Side chains for a nanobody against a bacterial YdhG-like protein

A glutamine projects from a helix of the target, a bacterial YdhG-like domain-containing protein, offering an amide that can both give and accept hydrogen bonds. Around it lie several acidic side chains and a small nonpolar patch.

Target: MTDKKRAATIDEYISNFPADIQVILEKVRQRIHKAAPEATETISYTIPAFDLNGKHVVFFAGWKRHISLYPLPAGDEAFQQAIAHYKRAKGSIQFPLDQPIPYDLVEQIVTLLIKETASPRI

Starting nanobody: EVQLVESGGGVVQPGGSLRLSCAASGFTFSSYDMYWYRQAAGIERELIAAIDIGGKDGYVDSVKGRFTISRDNSENTMYLQMNSLRAEDTGLYYCARHAGPGSGGGSLESLIWGQGTLVTVSS

Folding the sequences together gives this model.
Amino acid sequence: MTDKKRAATIDEYISNFPADIQVILEKVRQRIHKAAPEATETISYTIPAFDLNGKHVVFFAGWKRHISLYPLPAGDEAFQQAIAHYKRAKGSIQFPLDQPIPYDLVEQIVTLLIKETASPRI
Amino acid sequence: EVQLVESGGGVVQPGGSLRLSCAASGFTFSSYDMYWYRQAAGIERELIAAIDIGGKDGYVDSVKGRFTISRDNSENTMYLQMNSLRAEDTGLYYCARHAGPGSGGGSLESLIWGQGTLVTVSS
């Protein structure tokens, strides 16, 4: 866990990490934007968040040995199998920094979160 | 006034090498992480390398193993050694620094940029 200063923007948040982690976090940020091109950036609960239609859709955070995304979408059985080997904690998924980051899966997660949020219950 | 001035660009054959420099002035260089971005024609600027105040470096996969970022805090200068250059490395190369805490907006809007140096890789 890095010693965190309270950041006001995602740029500032990322800048508090070592350069190798900064490159990883920036690429995660770009993949979230690719999946959610109309989302806006914010900081909530001291970590990066993306907002769509006035709601937080997804959060990401950097840690000493992993990155995390929150929340996890439900998805289908194939999605659940695809994420089964990643560690989960408190509704988040963790991607170890000593392994290649699955950027396509990050994009898939965000796409599913948008779809599941956009399916209103009447 | 904060200034970043890139130099060292030029025309080189595939497989060749270039060393870019970024001369910084108007701020305490050693207190800021520094970045190299590149921009090919018709494409947004992309982050390619970063170096933090402790000297740790980071690279995107497309340049890892071919490019080396470094800094010399006594000369207020950052470098990019580019080896094994390919045609797809052609573009305008910018050095960058964050504007500071609370800059807001998108990541590109919150950076202070140099004017860029052109690298052309062609036979």
């Amino acid at each position: 866990m890095t010693d965190k200063k309270r950041a006001a923007t995602i740029d500032e948040y990322i800048s508090n990490f070592p350069a190798d982690i900064q490159v990883i976090l920036e690429k995660v940020r770009q993949r979230i934007h690719k999946a959610a091109p109309e989302a806006t950036e914010t900081i909530s609960y001291t970590i990066p968040a993306f907002d769509l239609n006035g709601k937080h859709v997804v959060f990401f955070a950097g840690w000493k040995r992993h990155i995390s995304l929150y929340p996890l979408p439900a998805g289908d059985e194939a999605f659940q199998q695809a994420i089964a080997h990643y560690k989960r904690a408190k509704g988040s998924i963790q991607f170890p920094l000593d392994q290649p980051i699955p950027y396509d899966l990050v994009e898939q997660i965000v796409t599913l979160l948008i779809k599941e949020t956009a399916s209103p219950r009447i | 006034e904060v200034q970043l001035v890139e130099s060292g660009g030029g025309v080189v054959q595939p497989g060749g090498s270039l060393r870019l420099s970024c001369a910084a002035s108007g701020f305490t260089f050693s207190s800021y992480d520094m970045y190299w971005y590149r921009q090919a024609a018709g494409i947004e600027r992309e982050l390619i390398a970063a170096i933090d105040i402790g000297g740790k470096d980071g690279y995107v996969d497309s340049v890892k193993g071919r490019f080396t970022i470094s800094r010399d805090n006594s000369e207020n200068t950052m470098y990019l050694q580019m080896n094994s250059l390919r045609a797809e490395d052609t573009g305008l190369y910018y050095c960058a620094r964050h504007a500071g805490p609370g800059s807001g907006g998108g990541s590109l809007e919150s950076l202070i940029w140099g004017q860029g140096t052109l690298v052309t890789v062609s036979s």

Nothing here is measured in a lab: structures and outcomes are all computed predictions. Numbering runs sequentially along each chain rather than by an antibody scheme.

That glutamine, Gln22, hydrogen-bonds to the nanobody's Asp33 and Tyr35 in CDR1, the first binding loop. In CDR2, Ala50 and Asp52 rest on target Ala19, and Lys56 pairs with target Asp20. Framework Leu47 lies against target Val23 and Glu26, while CDR3 reaches target Asp11. Every replacement is in the nanobody, and each mutant is built from, and compared with, the best design so far.

1. Q: In CDR3, Gly104 grazes target Asp11 and Ser110 hydrogen-bonds to it. What do G104E and S110T do together? A: The mutant ranks worse, with no reliable placement on the target, so the start stays. A new carboxylate near Asp11 may be repelled, though threonine's extra methyl could also matter.

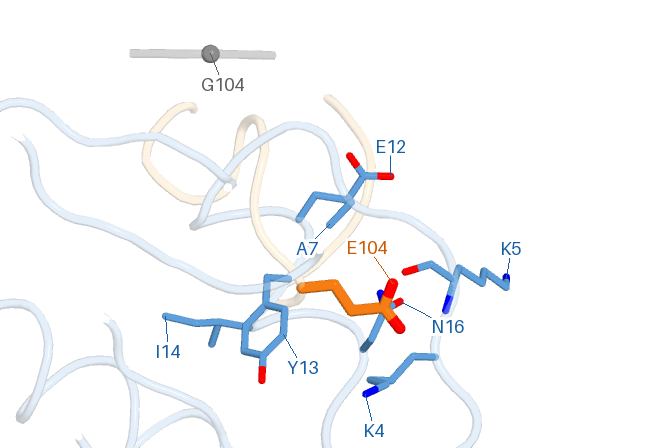
G104E overlaid on the earlier pose near target Glu12 and Tyr13, with the old side chain gray, the new one orange and target residues blue. Each close-up shows one of several predicted models, with close polar atoms joined by dashes; the discussion ignores those that don't recur across predictions.

2. Q: Tyr35 in CDR1 hydrogen-bonds to target Gln22. How does Y35H fare? A: It ranks better and is carried forward. His35 keeps the bond and the nanobody shifts, which suggests that a shorter polar ring lets it settle more comfortably.

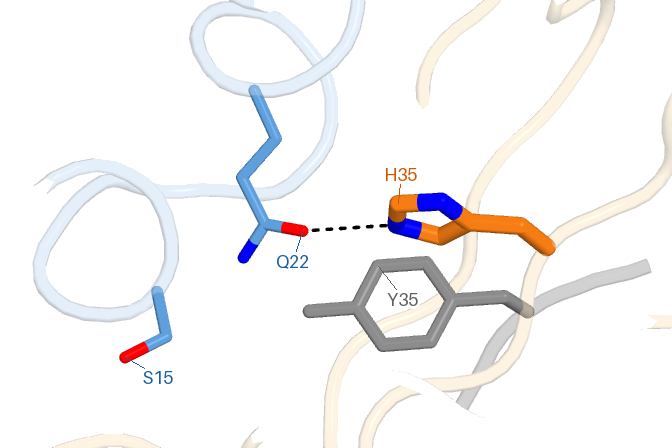
Y35H with target Ser15 and Gln22.

3. Q: Gly58 in CDR2 skims target Ala19, Asp20 and Val23. What follows from G58T? A: The calculation strongly disfavors it and yields no dependable complex. There is probably too little room here for a branched side chain, and glycine stays.

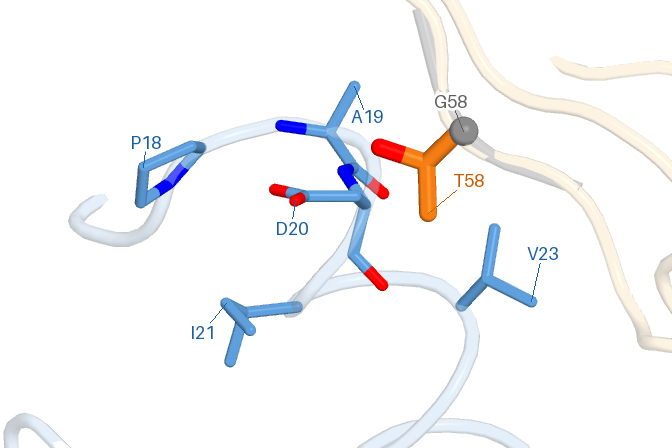
G58T overlaid on the earlier pose near target Ala19, Asp20 and Val23.

4. Q: Gly105 in CDR3 brushes target Ala8. What about G105E? A: By the model, this mutant is far less likely to bind, and it is dropped. Its placement is uncertain, but repulsion from target Asp11 and Glu12 is a plausible cause, as is lost loop flexibility.

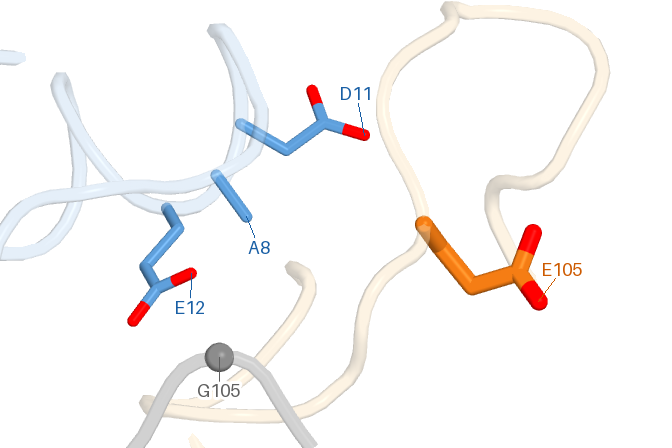
G105E overlaid on the earlier pose near target Ala8, Asp11 and Glu12.

5. Q: The nanobody's His35 hydrogen-bonds to target Gln22, while its Lys56 lies against target Pro18 and forms a salt bridge with target Asp20. How do H35S and K56I compare? A: They rank far worse, with no convincing pose, and neither is kept. Serine may fall short of Gln22, and isoleucine cannot pair with an acid, so either could be responsible.

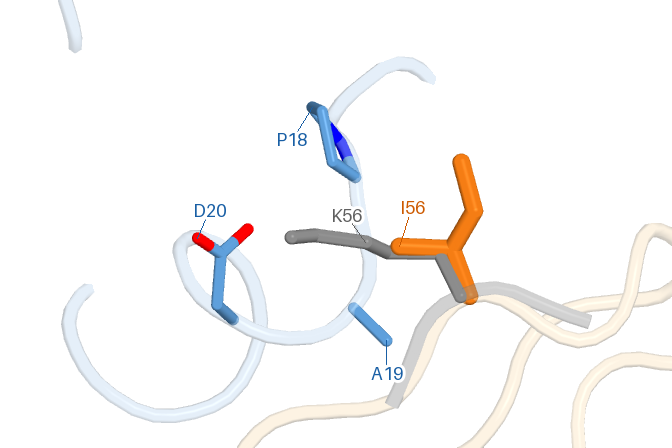
K56I overlaid on the earlier pose near target Pro18, Ala19 and Asp20.

6. Q: Asp33 in CDR1 also hydrogen-bonds to target Gln22. What does D33S do? A: The ranking hardly moves, and Asp33 stays. Serine's hydroxyl makes the bond too, so the negative charge seems dispensable.

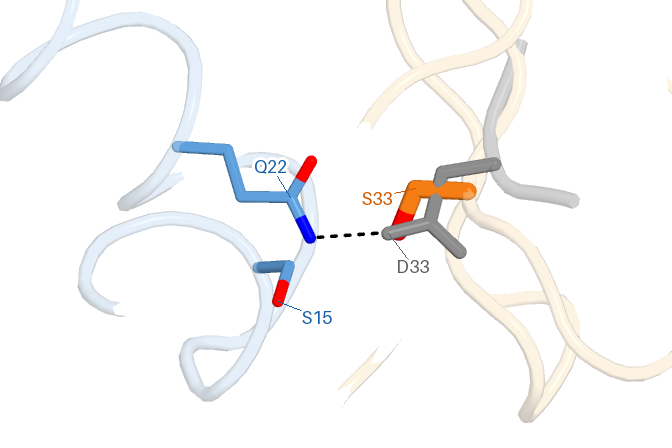
D33S with target Ser15 and Gln22.

7. Q: Tyr59 in CDR2 only just reaches target Val23. How does Y59K fare? A: It is expected to be a much weaker binder and is set aside. No trustworthy pose emerges, and the faint original contact does not explain so large a loss. The ring may support the nanobody's own structure.

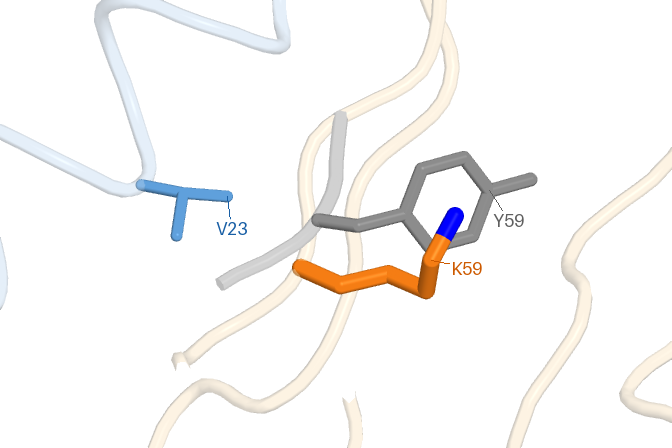
Y59K with target Val23.

8. Q: In CDR2, Asp52 rests on target Ala19 and hydrogen-bonds to its backbone, while Asp57 grazes target Ala19 and Asp20. What comes of D52N with D57T? A: The pair is heavily disfavored by the calculation and cannot be placed reliably, so both aspartates remain. Asparagine may accept the backbone bond less well, but its effect is not separated from threonine's.

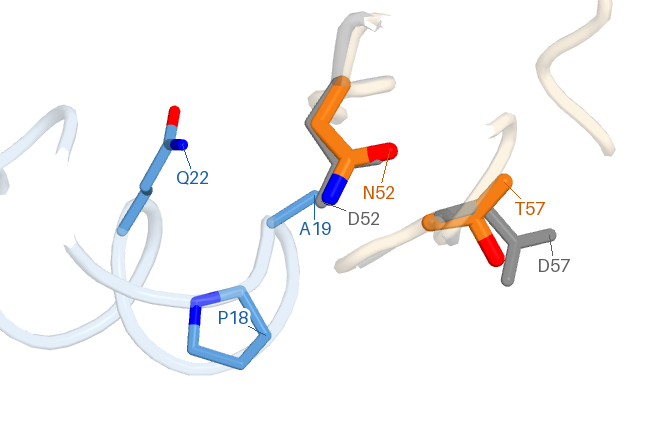
D52N and D57T overlaid on the earlier pose near target Pro18, Ala19 and Gln22.

9. Q: The nanobody's Gly58 skims target Ala19, Asp20 and Val23, and Pro101 in CDR3 leans on target Ser15. What happens with G58H and P101Y? A: This mutant ranks far worse, lacks a settled pose and is discarded. Crowding at position 58 would agree with G58T, although the tyrosine may contribute.

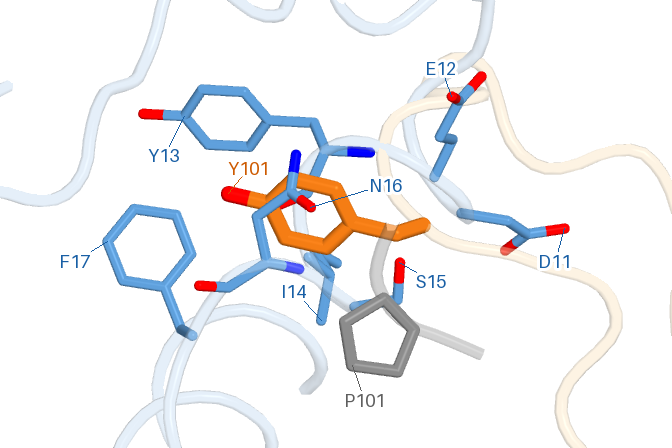
P101Y overlaid on the earlier pose near target Glu12, Ser15 and Asn16.

10. Q: With the nanobody's Pro101 still against target Ser15, what does P101E do alone? A: Binding becomes far less likely, by the model, and proline stays. No clear pose shows why, but an acid may be unwelcome near target Asp11 and Glu12.

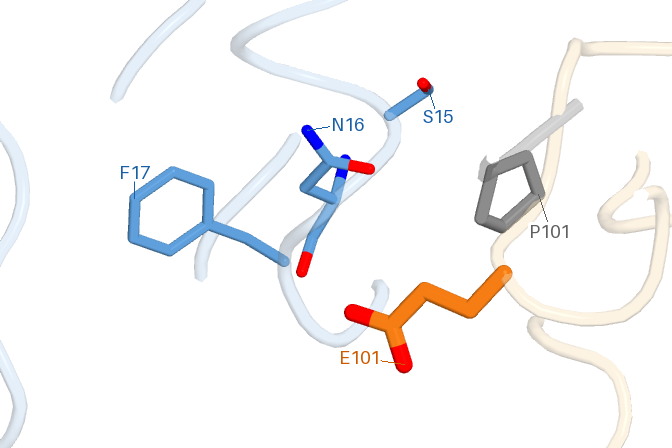
P101E with target Ser15, Asn16 and Phe17.

11. Q: In CDR3, His98 sits against target Asp11 and Ile14, while Gly102 has no lasting contact. How do H98K and G102Y fare? A: They rank far worse, with no credible placement, and both are dropped. Although lysine's charge suits Asp11, the ring's fit may matter more, or tyrosine may distort the loop.

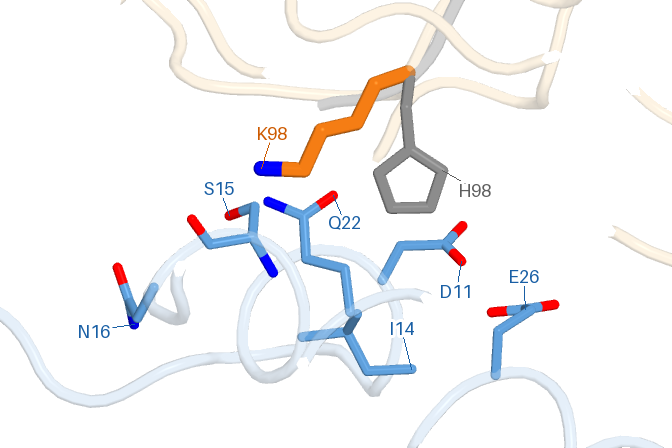
H98K overlaid on the earlier pose near target Asp11 and Ile14.

12. Q: Ile53 in CDR2 makes no consistent contact, and Pro101 in CDR3 rests on target Ser15. What about I53R with P101R? A: The calculation strongly favors this mutant, which becomes the best design so far. Arg101 forms a salt bridge with target Glu12, while Arg53 merely brushes target Ser15. Elsewhere in CDR3, His98 gains a hydrogen bond to the backbone of target Asp11, and Leu108 settles against Glu12. The new charge pair is the likeliest cause, though neither replacement is tested alone.

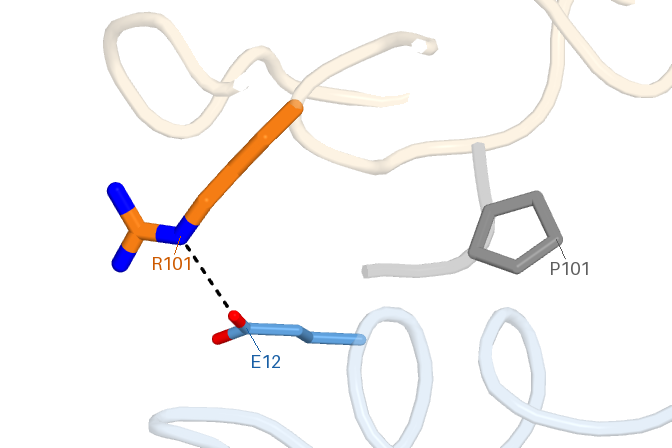
P101R with target Glu12, the earlier nanobody overlaid on the mutant's pose.

13. Q: Ala99 in CDR3 nestles against target Asp11. What does A99S do? A: It ranks worse, so alanine stays. Ser99 only grazes target Asp11 and Ser15, and the nanobody's His98 loses its bond to the Asp11 backbone. The added hydroxyl probably nudges the loop out of position.

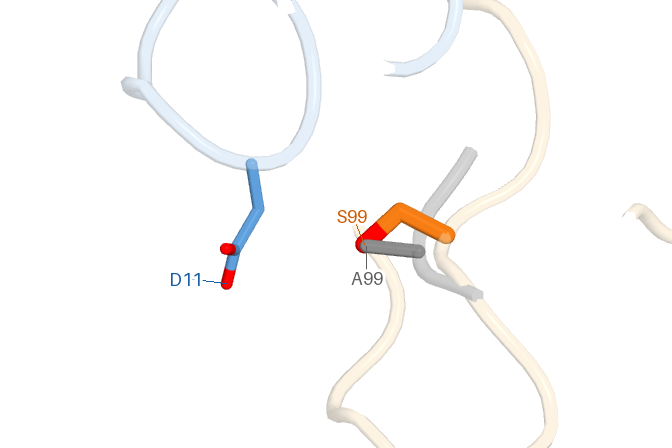
A99S with target Asp11.

14. Q: Leu111 in CDR3 lightly touches target Asp11. How does L111R compare? A: It is expected to be a stronger binder and is kept. Arg111 forms salt bridges with target Asp11 and Glu26, which apparently outweigh the nearby positive charge of target Arg29.

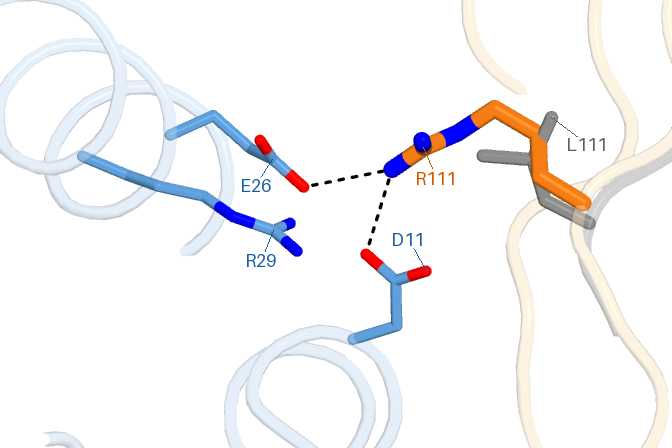
L111R with target Asp11, Glu26 and Arg29.

15. Q: The nanobody's His35 hydrogen-bonds to target Gln22, and its Arg101 lies along target Glu12 in a salt bridge. What follows from H35Y and R101A? A: The mutant is disfavored by the calculation and set aside. Tyr35 still bonds to Gln22, but Ala101 scarcely reaches Glu12, the pose shifts, and the nanobody's Ala99 loses its packing against target Asp11. Both replacements plausibly cost something, as tyrosine ranks below histidine in mutant 2 and alanine has no charge.

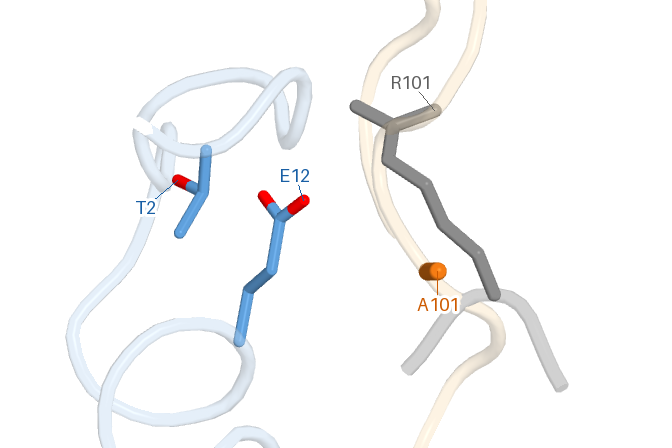
R101A with target Thr2 and Glu12.

16. Q: In CDR3, Gly104 now has no regular contact, while Arg111 pairs with target Asp11 and Glu26 near target Arg29. What do G104L and R111K do? A: They rank about the same, and the best design so far stands. Leu104 finds no steady partner, and Lys111 pairs with Glu26 alone. A positive charge here may be enough, with less repulsion from Arg29 perhaps offsetting the lost bridge.

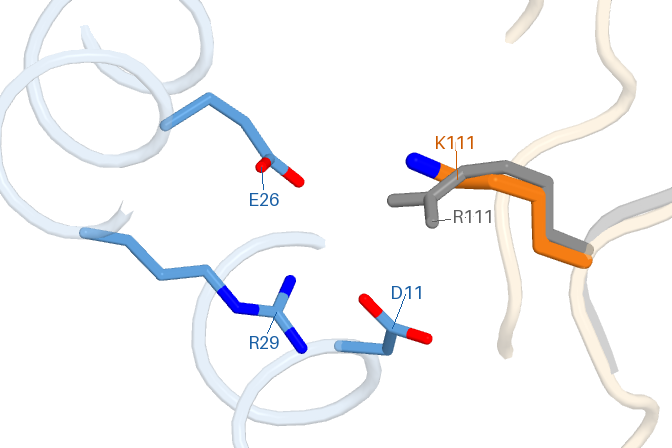
R111K with target Asp11, Glu26 and Arg29.

The best design overall is mutant 14, carrying Y35H, I53R, P101R and L111R. It ranks far better than the start, and its interface is predicted with confidence.

Final nanobody: EVQLVESGGGVVQPGGSLRLSCAASGFTFSSYDMHWYRQAAGIERELIAAIDRGGKDGYVDSVKGRFTISRDNSENTMYLQMNSLRAEDTGLYYCARHAGRGSGGGSLESRIWGQGTLVTVSS

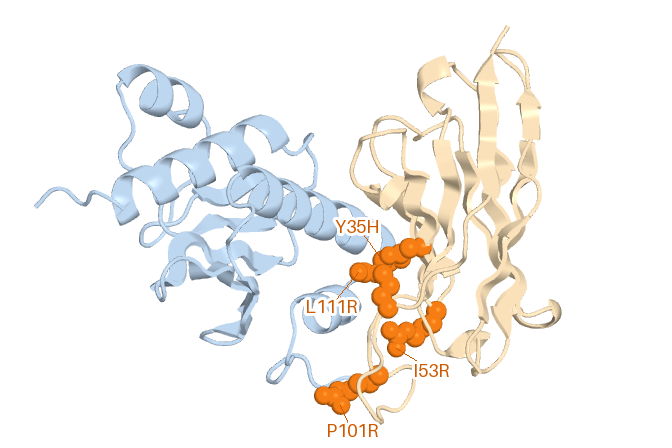
The final complex, with the target pale blue, the nanobody pale orange and side chains that differ from the start as orange spheres.

What does this target want from a binder? The predictions favor long, positive side chains facing its acids: arginine at nanobody position 101 for target Glu12, and arginine or lysine at 111 for target Glu26, alongside the existing Lys56 for target Asp20. For target Gln22 they favor hydrogen-bonding partners, with histidine ahead of tyrosine at 35 and either aspartate or serine at 33.

The rest of the modelled interface is a matter of close fit. The nanobody's Ala50 and Asp52 cover target Ala19, its Leu47 and Val60 cover target Val23, and its His98, Ala99 and Leu108 meet the target helix bearing Asp11 and Glu12.

The predictions disfavor glutamate at nanobody positions 101 and 105, added bulk at 58, lysine at 59 and serine at 99. Glutamate at 104 and replacements of Asp52, Lys56 or His98 also look risky, though that evidence comes only from paired changes.